The starting design was an antibody Fv directed at the large ribosomal subunit protein uL24 from Candidatus Saccharibacteria. Every structure and every effect on binding described here was computed, not measured.

Target: MKRIKTGDKVKIMTGSLKGKVAEVERLDGSRVYLKGIRQVERHYRATAYNQGGKRDVHLPIDISNVALLVDDKPTKVAYLINDTKKVRIAKLNKKEIK

Starting design: VH: QVQLKQSGAELMKPGASVKISCKATGYTFTKANIEWVKQRPGHGLEWIGEIRPSNGRTNYNEKFKGKATLTADTSSNTAYMQLSSLTSEDSAVYYCARTNYIVDDDNYYYLIAFWGQGTSVTVSS VL: DIQLTQSPASLSASVGETVTITCRASGNIDGFLAWYQQKQGKSPQLLVYNANNLADGVPSRFSGSGSGTQYSLKINSLQPEDFGNYYCQHYYTSPRTFGGGTKLELK

The predicted pose of the binder on its target:
């Protein structure tokens, strides 16, 4: 019963990234990974136990801190429910969200 | 397949009572409200009321309080409407229908999505 | 109670024409409006819900629009199977009420 799905366009509503718009790349529980957001290279120094180097890191944002965009505007989500399916509806315009 | 099969046509005398059945198949009966609608020629469609089969809760159009009584039997997946003290004004086609519902935070809105075939009630004059 | 006023009550049109049916509510219904089609001798069937969403299996020549108190159903390029009666209905508050209906007839 998630209001946010992969491929959705969202706006960050809190923190230092507030106001940024991005597409959802993937979700893991309440964690939302946004394309191009908090995607960084991390440099690790070599130690006795680990080879140093570079790796790509993608940090999530909590689902409660993003708003779904429909027609480039934030919207809350309602649901159409019957026995076999649950469909998201944008409260902004009453239309189904794909 | 969602299906609502209603009982057959009824020819009734004034003052009598009639009980219309609505047997549901193709979905979990307790998971949707059953709506009842009256249709007379020249008077369009009128919402009578609804019943929630899971707990028997009803909500009536004030116009039909005292006229219609809605019940549901979860063991047979059948909803019933009883019409009392019949008059010629009660001659109509009566539909049962199942809802889909829209959930918006704590608010529920009930959309009629599937209709039974209708039951004709004729009250002789 | 919120009353729905449908217009026109009757409409004659030819196959291929585009028609619009309107539904006016006596108070705000916040887009919680459905359209039903009823062919003679048959049960009503859902066409549109929440003013602008087509129900499953409904041809794309049907479209709904509106907000607040003003709503419409548009049928582009009428087909022979589109003739019959059309009803709007709100489900915002109790009691739910229907419009008076529109009979769409072949000219």
């Amino acid at each position: 019963m998630k209001r946010i799905k992969t491929g959705d366009k969202v706006k960050i509503m809190t923190g230092s990234l507030k106001g940024k718009v991005a597409e959802v790349e993937r979700l893991d529980g309440s964690r939302v990974y946004l394309k191009g957001i908090r995607q960084v290279e991390r440099h690790y120094r070599a130690t006795a136990y680990n080879q140093g180097g570079k790796r790509d890191v993608h940090l999530p944002i909590d689902i409660s801190n993003v708003a779904l965009l429909v027609d480039d505007k934030p919207t809350k989500v309602a649901y159409l429910i019957n026995d076999t399916k649950k469909v998201r509806i944008a409260k902004l315009n009453k239309k189904e969200i794909k | 397949q969602v299906q609502l099969k209603q009982s057959g046509a009824e020819l009734m005398k004034p003052g009598a009572s009639v009980k219309i059945s609505c047997k549901a198949t193709g979905y979990t009966f307790t998971k949707a409200n059953i709506e009842w609608v009256k249709q007379r020629p020249g008077h369009g469609l009128e919402w009578i009321g609804e019943i929630r089969p899971s707990n028997g809760r009803t909500n009536y159009n004030e116009k039909f309080k005292g006229k219609a009584t809605l019940t549901a039997d979860t063991s047979s997946n059948t909803a019933y409407m009883q019409l009392s003290s019949l008059t010629s004004e009660d001659s109509a086609v009566y539909y049962c229908a199942r809802t889909n519902y829209i959930v918006d935070d704590d608010n529920y809105y009930y959309l009629i999505a599937f209709w039974g075939q209708g039951t004709s009630v004729t009250v002789s004059s | 109670d919120i009353q729905l006023t449908q217009s026109p009550a009757s409409l004659s049109a030819s196959v291929g024409e585009t028609v619009t049916i309107t539904c006016r509510a006596s108070g705000n219904i916040d887009g919680f409006l459905a359209w039903y089609q009823q062919k003679q001798g048959k049960s009503p069937q859902l066409l549109v819900y929440n003013a602008n969403n087509l129900a499953d299996g409904v041809p794309s020549r049907f479209s709904g629009s509106g907000s607040g108190t003003q709503y419409s159903l548009k049928i582009n390029s009428l087909q022979p199977e589109d003739f019959g009666n059309y009803y709007c209905q709100h489900y915002y508050t109790s009691p739910r009420t229907f419009g008076g209906g529109t009979k769409l007839e072949l000219k």

Heavy and light chain residues carry the prefixes H: and L:, and unprefixed residues belong to the target. Numbering is sequential along each chain.

In the starting model, CDR-H3 lay along a target strand, with H:Tyr101 and H:Val103 pairing backbone to backbone with Ile81 and Tyr79. Between them, H:Ile102 rested against Leu80 and Ile89, while H:Asp104 and H:Asp105 formed salt bridges with Lys91. CDR-H1 met Asp83, and the light chain held the loop from Asn93 to Glu96. Each trial applied one or two swaps to the incumbent, the best design so far.

## Trial 1: Position 100 of CDR-H3

Introducing H:Asn100Tyr left the predicted affinity about the same. The asparagine had leaned on Asn82; the larger ring also reached Leu80, and H:Arg98 gained a salt bridge with Asp83. These extra contacts brought no clear benefit, and the starting design stayed.

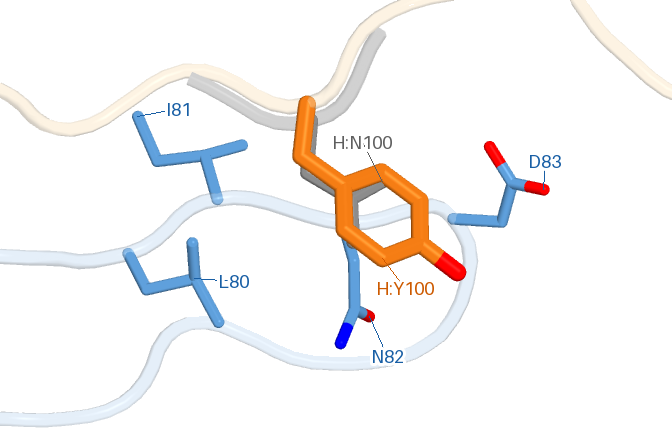
H:Asn100Tyr near Leu80, Asn82 and Asp83, with the old side chain gray, the new one orange and target residues blue. Each close-up shows one of several predicted models, with close polar atoms joined by dashes; the description keeps to bonds found in a majority of the models.

## Trial 2: CDR-L1 and the light framework

The predicted outcome of L:Gly31Ala/L:Tyr49Phe was a loss of binding, with no reliable pose. L:Gly31 had only grazed Lys94, whereas L:Tyr49 had touched Leu80 and hydrogen-bonded to Glu96. Phenylalanine lacks the hydroxyl for that bond, a plausible cost, though neither swap was tested alone.

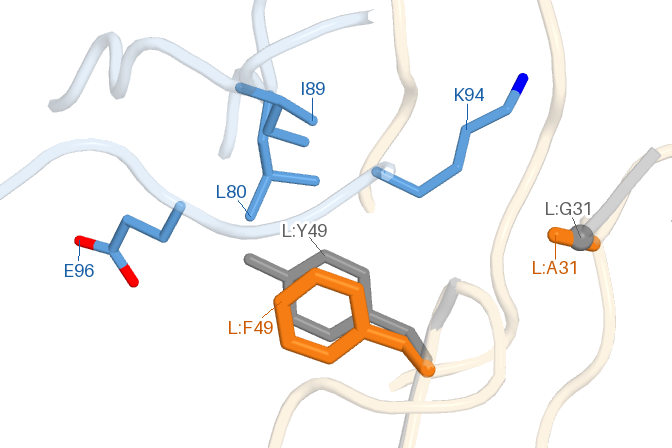
L:Gly31Ala/L:Tyr49Phe with Leu80, Lys94 and Glu96.

## Trial 3: A ring and a charge in CDR-H3

The thing to know about H:Asn100Phe/H:Ile102Lys was that it weakened the predicted interaction and left the pose uncertain. Position 100, beside Asn82, had already tolerated a ring. Suspicion therefore fell on the lysine, which put a charge where isoleucine had met hydrophobic Leu80 and Ile89.

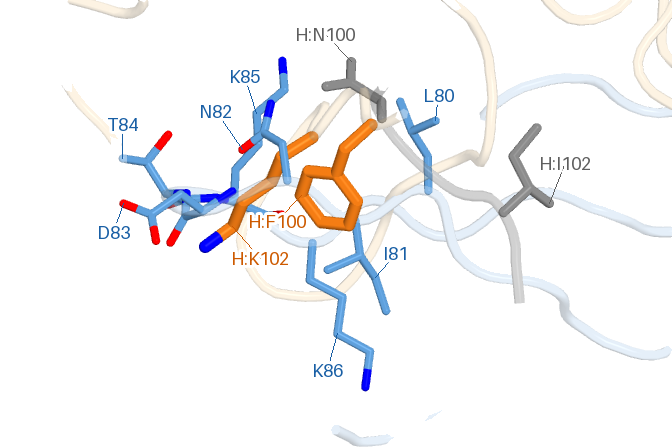
H:Asn100Phe/H:Ile102Lys laid onto the incumbent's pose, near Leu80, Ile81 and Asn82.

## Trial 4: The strand-pairing positions

H:Tyr101Leu/H:Val103Phe was worth a look, because it improved predicted binding. Both positions kept their backbone hydrogen bonds. Leucine lost the tyrosine's packing against Ile81, but phenylalanine covered Tyr79 as well as Ile81, perhaps burying more nonpolar surface. H:Arg98 gained a salt bridge with Asp83, while H:Asp105 lost its bridge to Lys91. The pair became the incumbent.

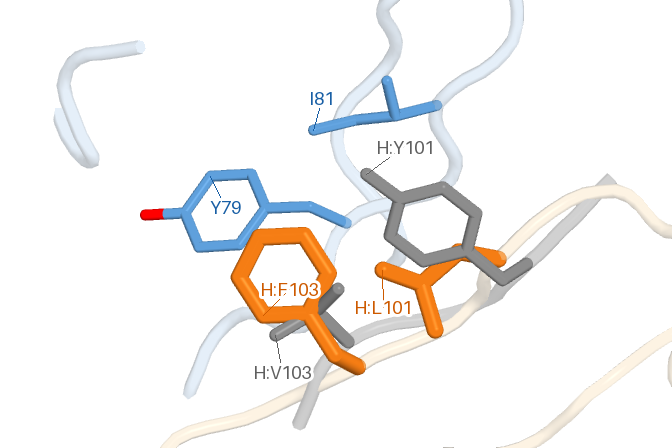
H:Tyr101Leu/H:Val103Phe beside Tyr79 and Ile81.

## Trial 5: CDR-H1 and a CDR-H3 acid

With H:Lys31Gly/H:Asp104Glu, the binder was predicted to grip better, and both swaps were carried forward. Heavy position 31 had no stable target contact before or after. The longer acid at 104 still lay against Ala78 and Lys91 but moved its salt bridge from Lys91 to Lys94, whose bridge with L:Asp30 disappeared.

H:Asp105 regained Lys91, and H:Leu101 took up packing against Ile81 as H:Phe103 lost its side-chain contacts. Giving each lysine its own CDR-H3 acid may have helped, but so may removing a positive charge from a binder facing a lysine-rich target.

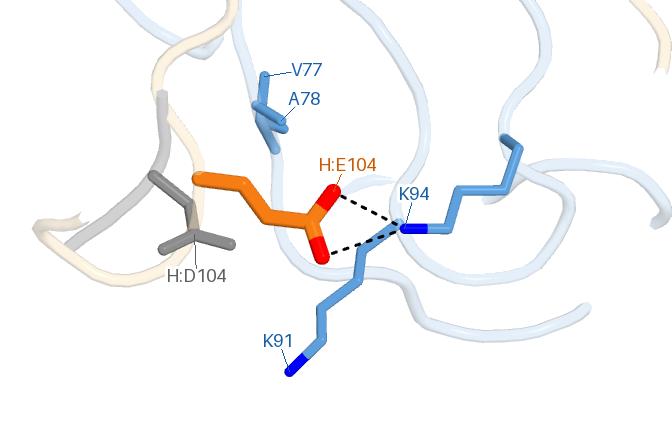
H:Asp104Glu among Ala78, Lys91 and Lys94.

## Trial 6: The base of CDR-H3 and CDR-L2

Were the binder to take on H:Arg98Asp/L:Asn50Tyr, the predicted result would be a large loss of binding. No dependable pose emerged. The arginine had paired with Asp83, which an aspartate would tend to repel, and a bulky tyrosine could have crowded Lys94, where L:Asn50 had rested.

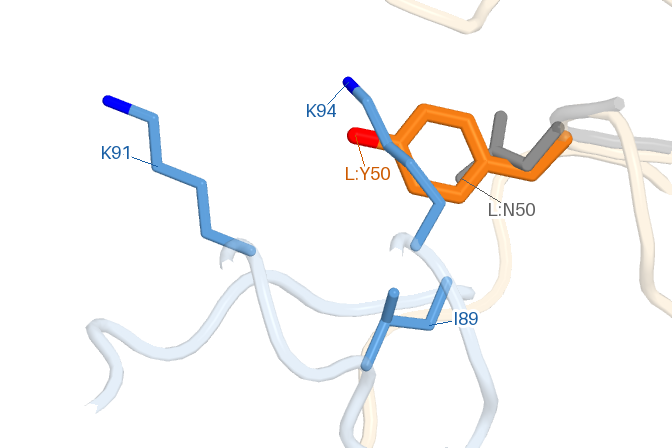
L:Asn50Tyr laid onto the incumbent's pose, near Ile89, Lys91 and Lys94.

## Trial 7: Heavy positions 27 and 102

Introducing H:Tyr27His/H:Ile102Ser sharply lowered the predicted affinity and left the binder's placement in doubt. H:Tyr27 had lain against Asp83, and H:Ile102 against Leu80. Small, polar serine would cover a leucine poorly, although the smaller ring at 27 could share the blame.

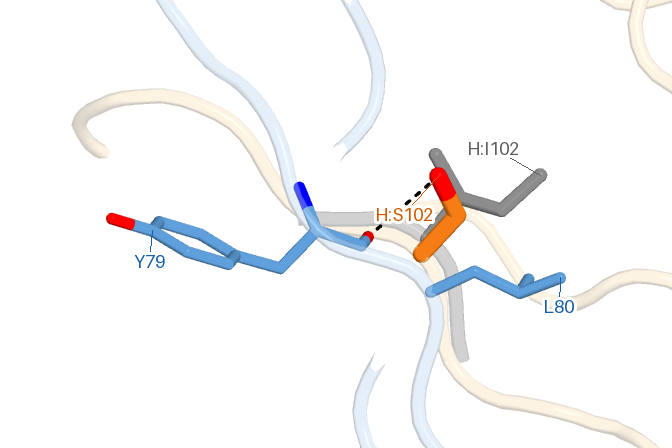
H:Ile102Ser beside Tyr79 and Leu80.

## Trial 8: Neighboring tyrosines

The outcome of H:Asn100Tyr/H:Leu101Tyr was no real change in predicted binding. H:Tyr100 traded a hydrogen bond with Asn82 for contact with Leu80, H:Tyr101 held Ile81 as leucine had, and L:Asp30 recovered its bridge to Lys94. Both positions apparently had room for rings without needing them, and the incumbent stayed.

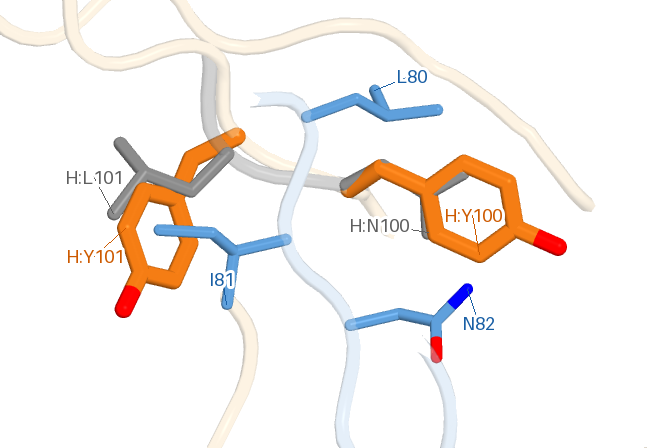
H:Asn100Tyr/H:Leu101Tyr along Leu80, Ile81 and Asn82.

## Trial 9: Smaller residues in CDR-H1 and CDR-L1

The thing to know about H:Thr28Ser/L:Asp30Gly was that it greatly weakened the modelled interaction, leaving no trustworthy pose. H:Thr28 had only brushed Asp83 in the incumbent, while L:Asp30 had shared a backbone hydrogen bond with Lys94. Glycine removed a negative charge near that lysine and may have loosened the loop.

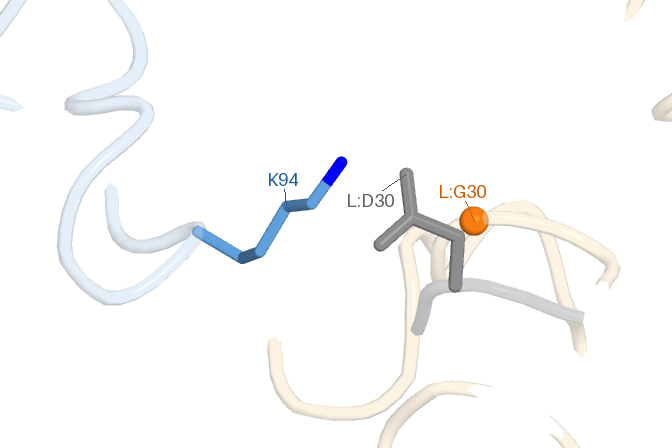
L:Asp30Gly next to Lys94.

## Trial 10: Heavy 27 and light 31

H:Tyr27Phe/L:Gly31His was worth a look, because it severely impaired predicted binding despite forming new contacts. Phenylalanine all but lost touch with Asp83. Histidine hydrogen-bonded to Lys94, as did L:Asn50 through a backbone bond, but L:Asp30 lost its bond to that lysine and H:Glu104 switched back to Lys91. Either disturbance might have mattered; the contacts did not clearly explain so large a drop.

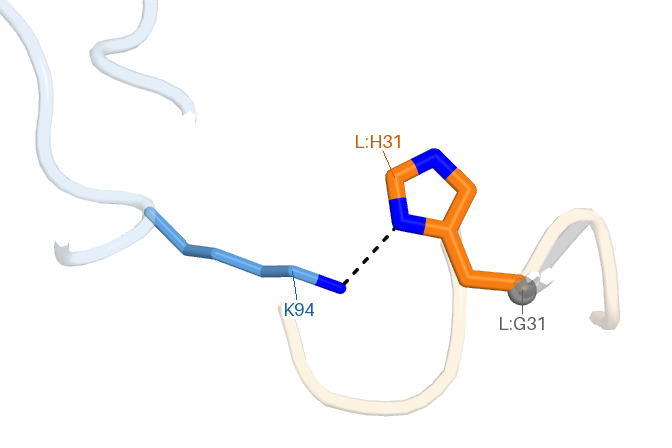
L:Gly31His beside Lys94, with the old binder laid onto the new pose.

## Trial 11: Heavy 102 and light 53

With H:Ile102Leu/L:Asn53Phe, the predicted grip was far worse and the pose unresolved. Leucine preserved the hydrophobic character facing Leu80, though with different branching. The more drastic change was at L:Asn53, which had touched Lys95 and hydrogen-bonded to the backbone of Lys94 and Glu96, bonds that a phenyl ring cannot make.

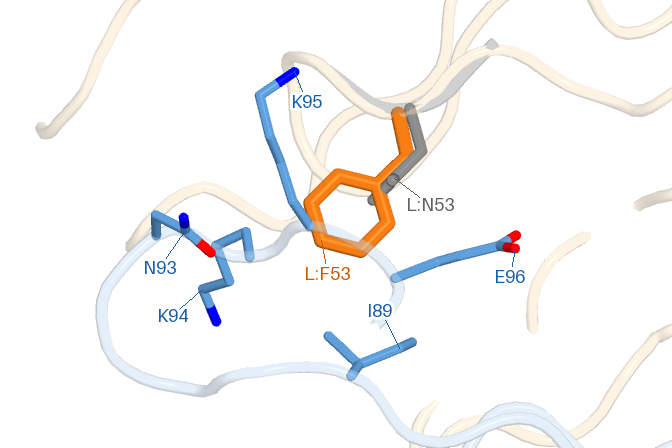
L:Asn53Phe laid onto the incumbent's pose, near Lys94, Lys95 and Glu96.

## Trial 12: Threonine on the strand

Were the binder to take on H:Leu101Thr, predicted binding would hardly change. Threonine gave up packing against Ile81, and H:Asn100 lost its hydrogen bond to Asn82, but the backbone pairing with Ile81 survived. That suggested the main chain mattered most here. The incumbent kept its leucine.

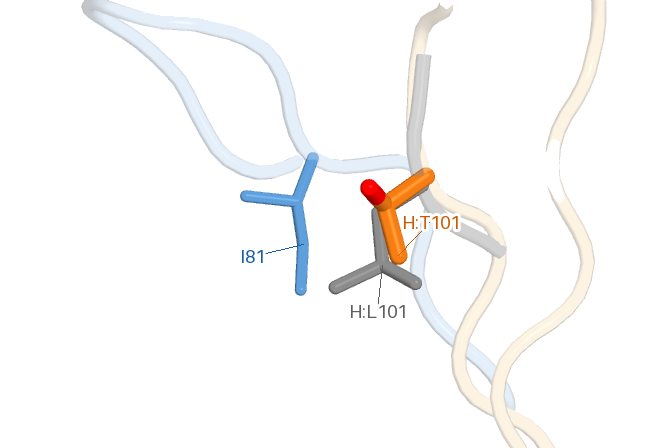
H:Leu101Thr beside Ile81.

## Trial 13: Lysine in CDR-L2

Introducing L:Asn53Lys cut the predicted affinity steeply, and no convincing pose remained. This single swap isolated position 53. Like phenylalanine, lysine probably could not reproduce the short amide's bonds to the backbone of Lys94 and Glu96, and it also brought positive charge toward Lys94 and Lys95.

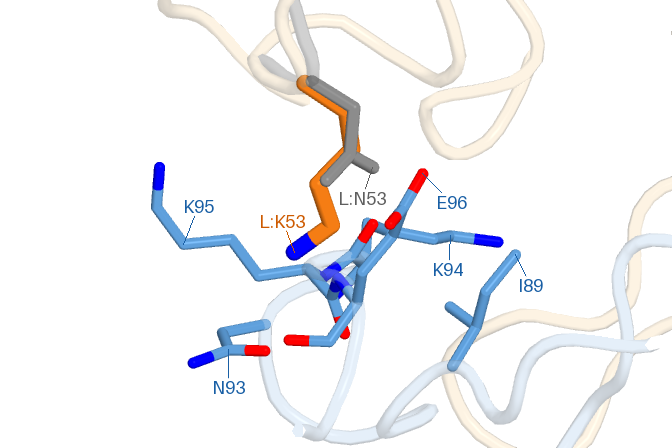
L:Asn53Lys laid onto the incumbent's pose, near Lys94, Lys95 and Glu96.

## Trial 14: Heavy 98 and light 52

The computed outcome of H:Arg98His/L:Asn52Ser was a large loss of binding, without a settled pose. Histidine, shorter and mostly neutral, was a poor substitute for arginine opposite Asp83. Serine may also have fallen short of the Asn93 backbone and Lys95, which L:Asn52 had reached. The two effects could not be separated.

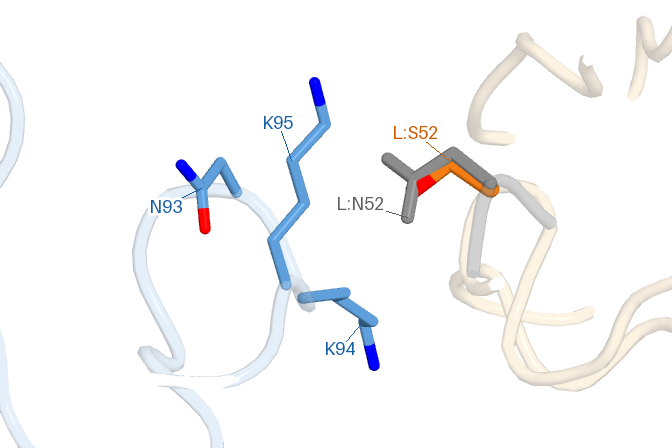
L:Asn52Ser near Asn93, Lys94 and Lys95.

## Trial 15: Methionine in CDR-L1

The thing to know about L:Gly31Met was that it strengthened the predicted interaction. Where glycine had scarcely reached Lys94, methionine lay against it. L:Phe32 joined in, and L:Asp30 exchanged its backbone hydrogen bond for a salt bridge with the same lysine. A long, flexible, nonpolar side chain plausibly suited lysine's hydrocarbon stem while leaving its charged tip to the acids. This design became the incumbent.

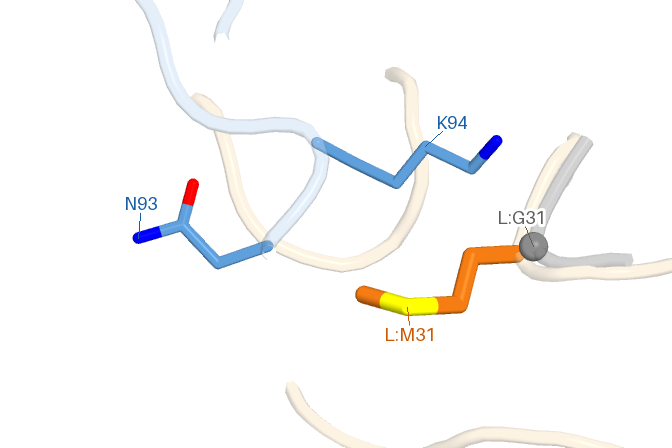
L:Gly31Met beside Asn93 and Lys94.

## Trial 16: Heavy positions 28 and 100

H:Thr28Ser/H:Asn100Asp was worth a look, because these modest swaps badly impaired predicted binding and left the pose in doubt. H:Thr28 had hydrogen-bonded to Asp83, and H:Asn100 to Asn82. Since tyrosine had been tolerated at 100, a negative charge near Asp83 was a likelier problem than a lost amide. Serine at 28, however, had also featured in trial 9's loss.

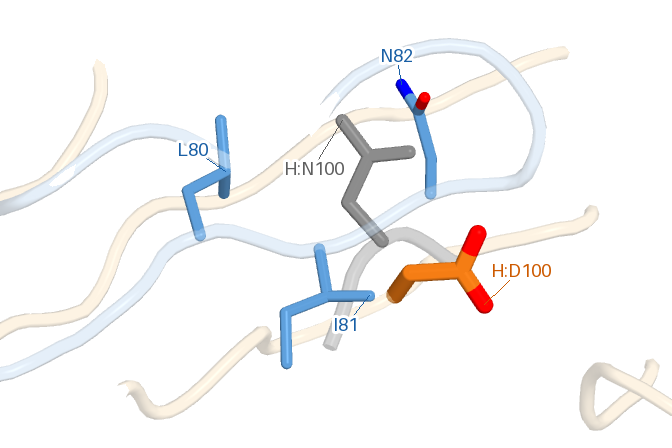
H:Asn100Asp laid onto the incumbent's pose, near Leu80, Ile81 and Asn82.

## Trial 17: Branched residues on the strand

With H:Leu101Ile/H:Phe103Val, the modelled grip was about the same, so the incumbent stayed. Isoleucine lost the side-chain contact with Ile81, but backbone bonds to Ile81 and Tyr79 persisted. The ring at 103 thus seemed dispensable by this stage, a caution against crediting it alone for trial 4.

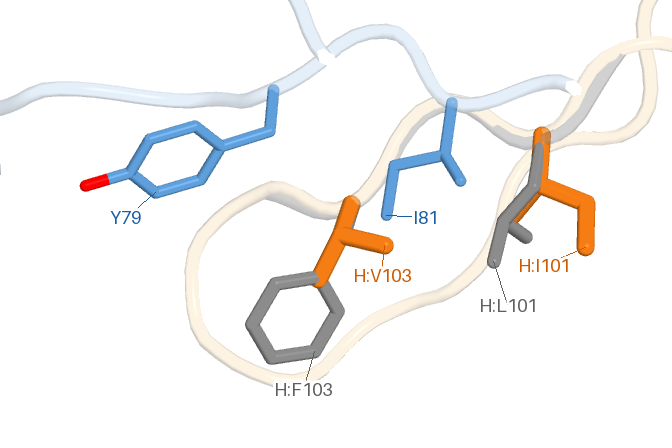
H:Leu101Ile/H:Phe103Val beside Tyr79 and Ile81.

## Trial 18: Two phenylalanines

Were the binder to take on H:Phe114Leu/L:Phe32Tyr, a loss of binding would be expected. L:Tyr32 kept its contact with Lys94 and added a hydrogen bond, and H:Asn100 reached Leu80, so the contacts did not explain the decline. Position 114 made no lasting target contact either way, but might have supported CDR-H3.

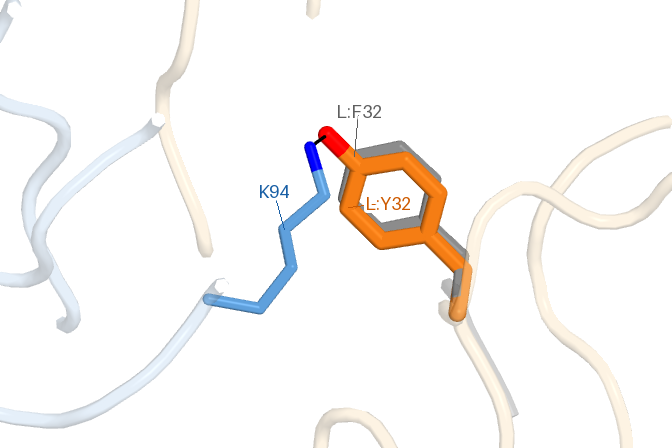
L:Phe32Tyr beside Lys94.

## What this target wants

The best design was the incumbent from trial 15, carrying H:Lys31Gly/H:Tyr101Leu/H:Val103Phe/H:Asp104Glu/L:Gly31Met. It was predicted to bind far better than the start, with moderate confidence in the modelled interface.

Final design: VH: QVQLKQSGAELMKPGASVKISCKATGYTFTGANIEWVKQRPGHGLEWIGEIRPSNGRTNYNEKFKGKATLTADTSSNTAYMQLSSLTSEDSAVYYCARTNLIFEDDNYYYLIAFWGQGTSVTVSS VL: DIQLTQSPASLSASVGETVTITCRASGNIDMFLAWYQQKQGKSPQLLVYNANNLADGVPSRFSGSGSGTQYSLKINSLQPEDFGNYYCQHYYTSPRTFGGGTKLELK

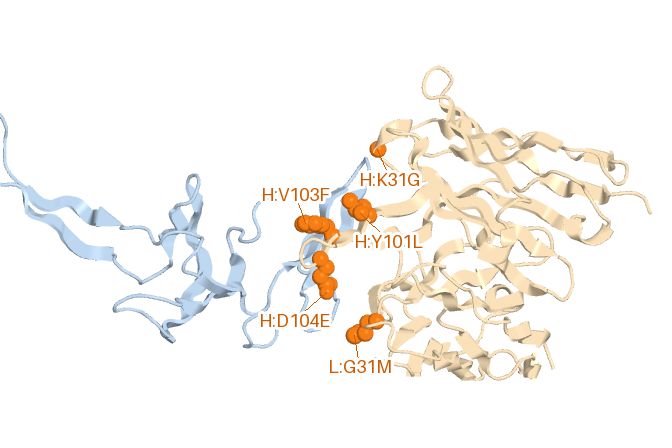
The whole final complex, with the target pale blue, the binder pale orange and side chains that differ from the start as orange spheres.

The predictions favored a CDR-H3 that paired its backbone with Tyr79 and Ile81. Side chains at H:101 and H:103 could vary, whereas H:102, facing Leu80, was best left as isoleucine, though it was only changed in pairs. Around Lys91 and Lys94, they favored acids at H:104, H:105 and L:30, with nonpolar L:Met31 and L:Phe32 against Lys94.

They also favored keeping the polar contacts: above all L:Asn53 on the target's loop backbone, and more tentatively L:Asn52, L:Tyr49 at Glu96, and H:Tyr27 and H:Thr28 at Asp83. Both pairs that replaced H:Arg98 fared badly, although its salt bridge was absent from the final model.

The changes to avoid were lysine at L:53 and, on the evidence of paired swaps, bulky rings in CDR-L2, polar residues at H:102 and acids near Asp83. An added hydrogen bond to Lys94 was no guarantee of better predicted binding.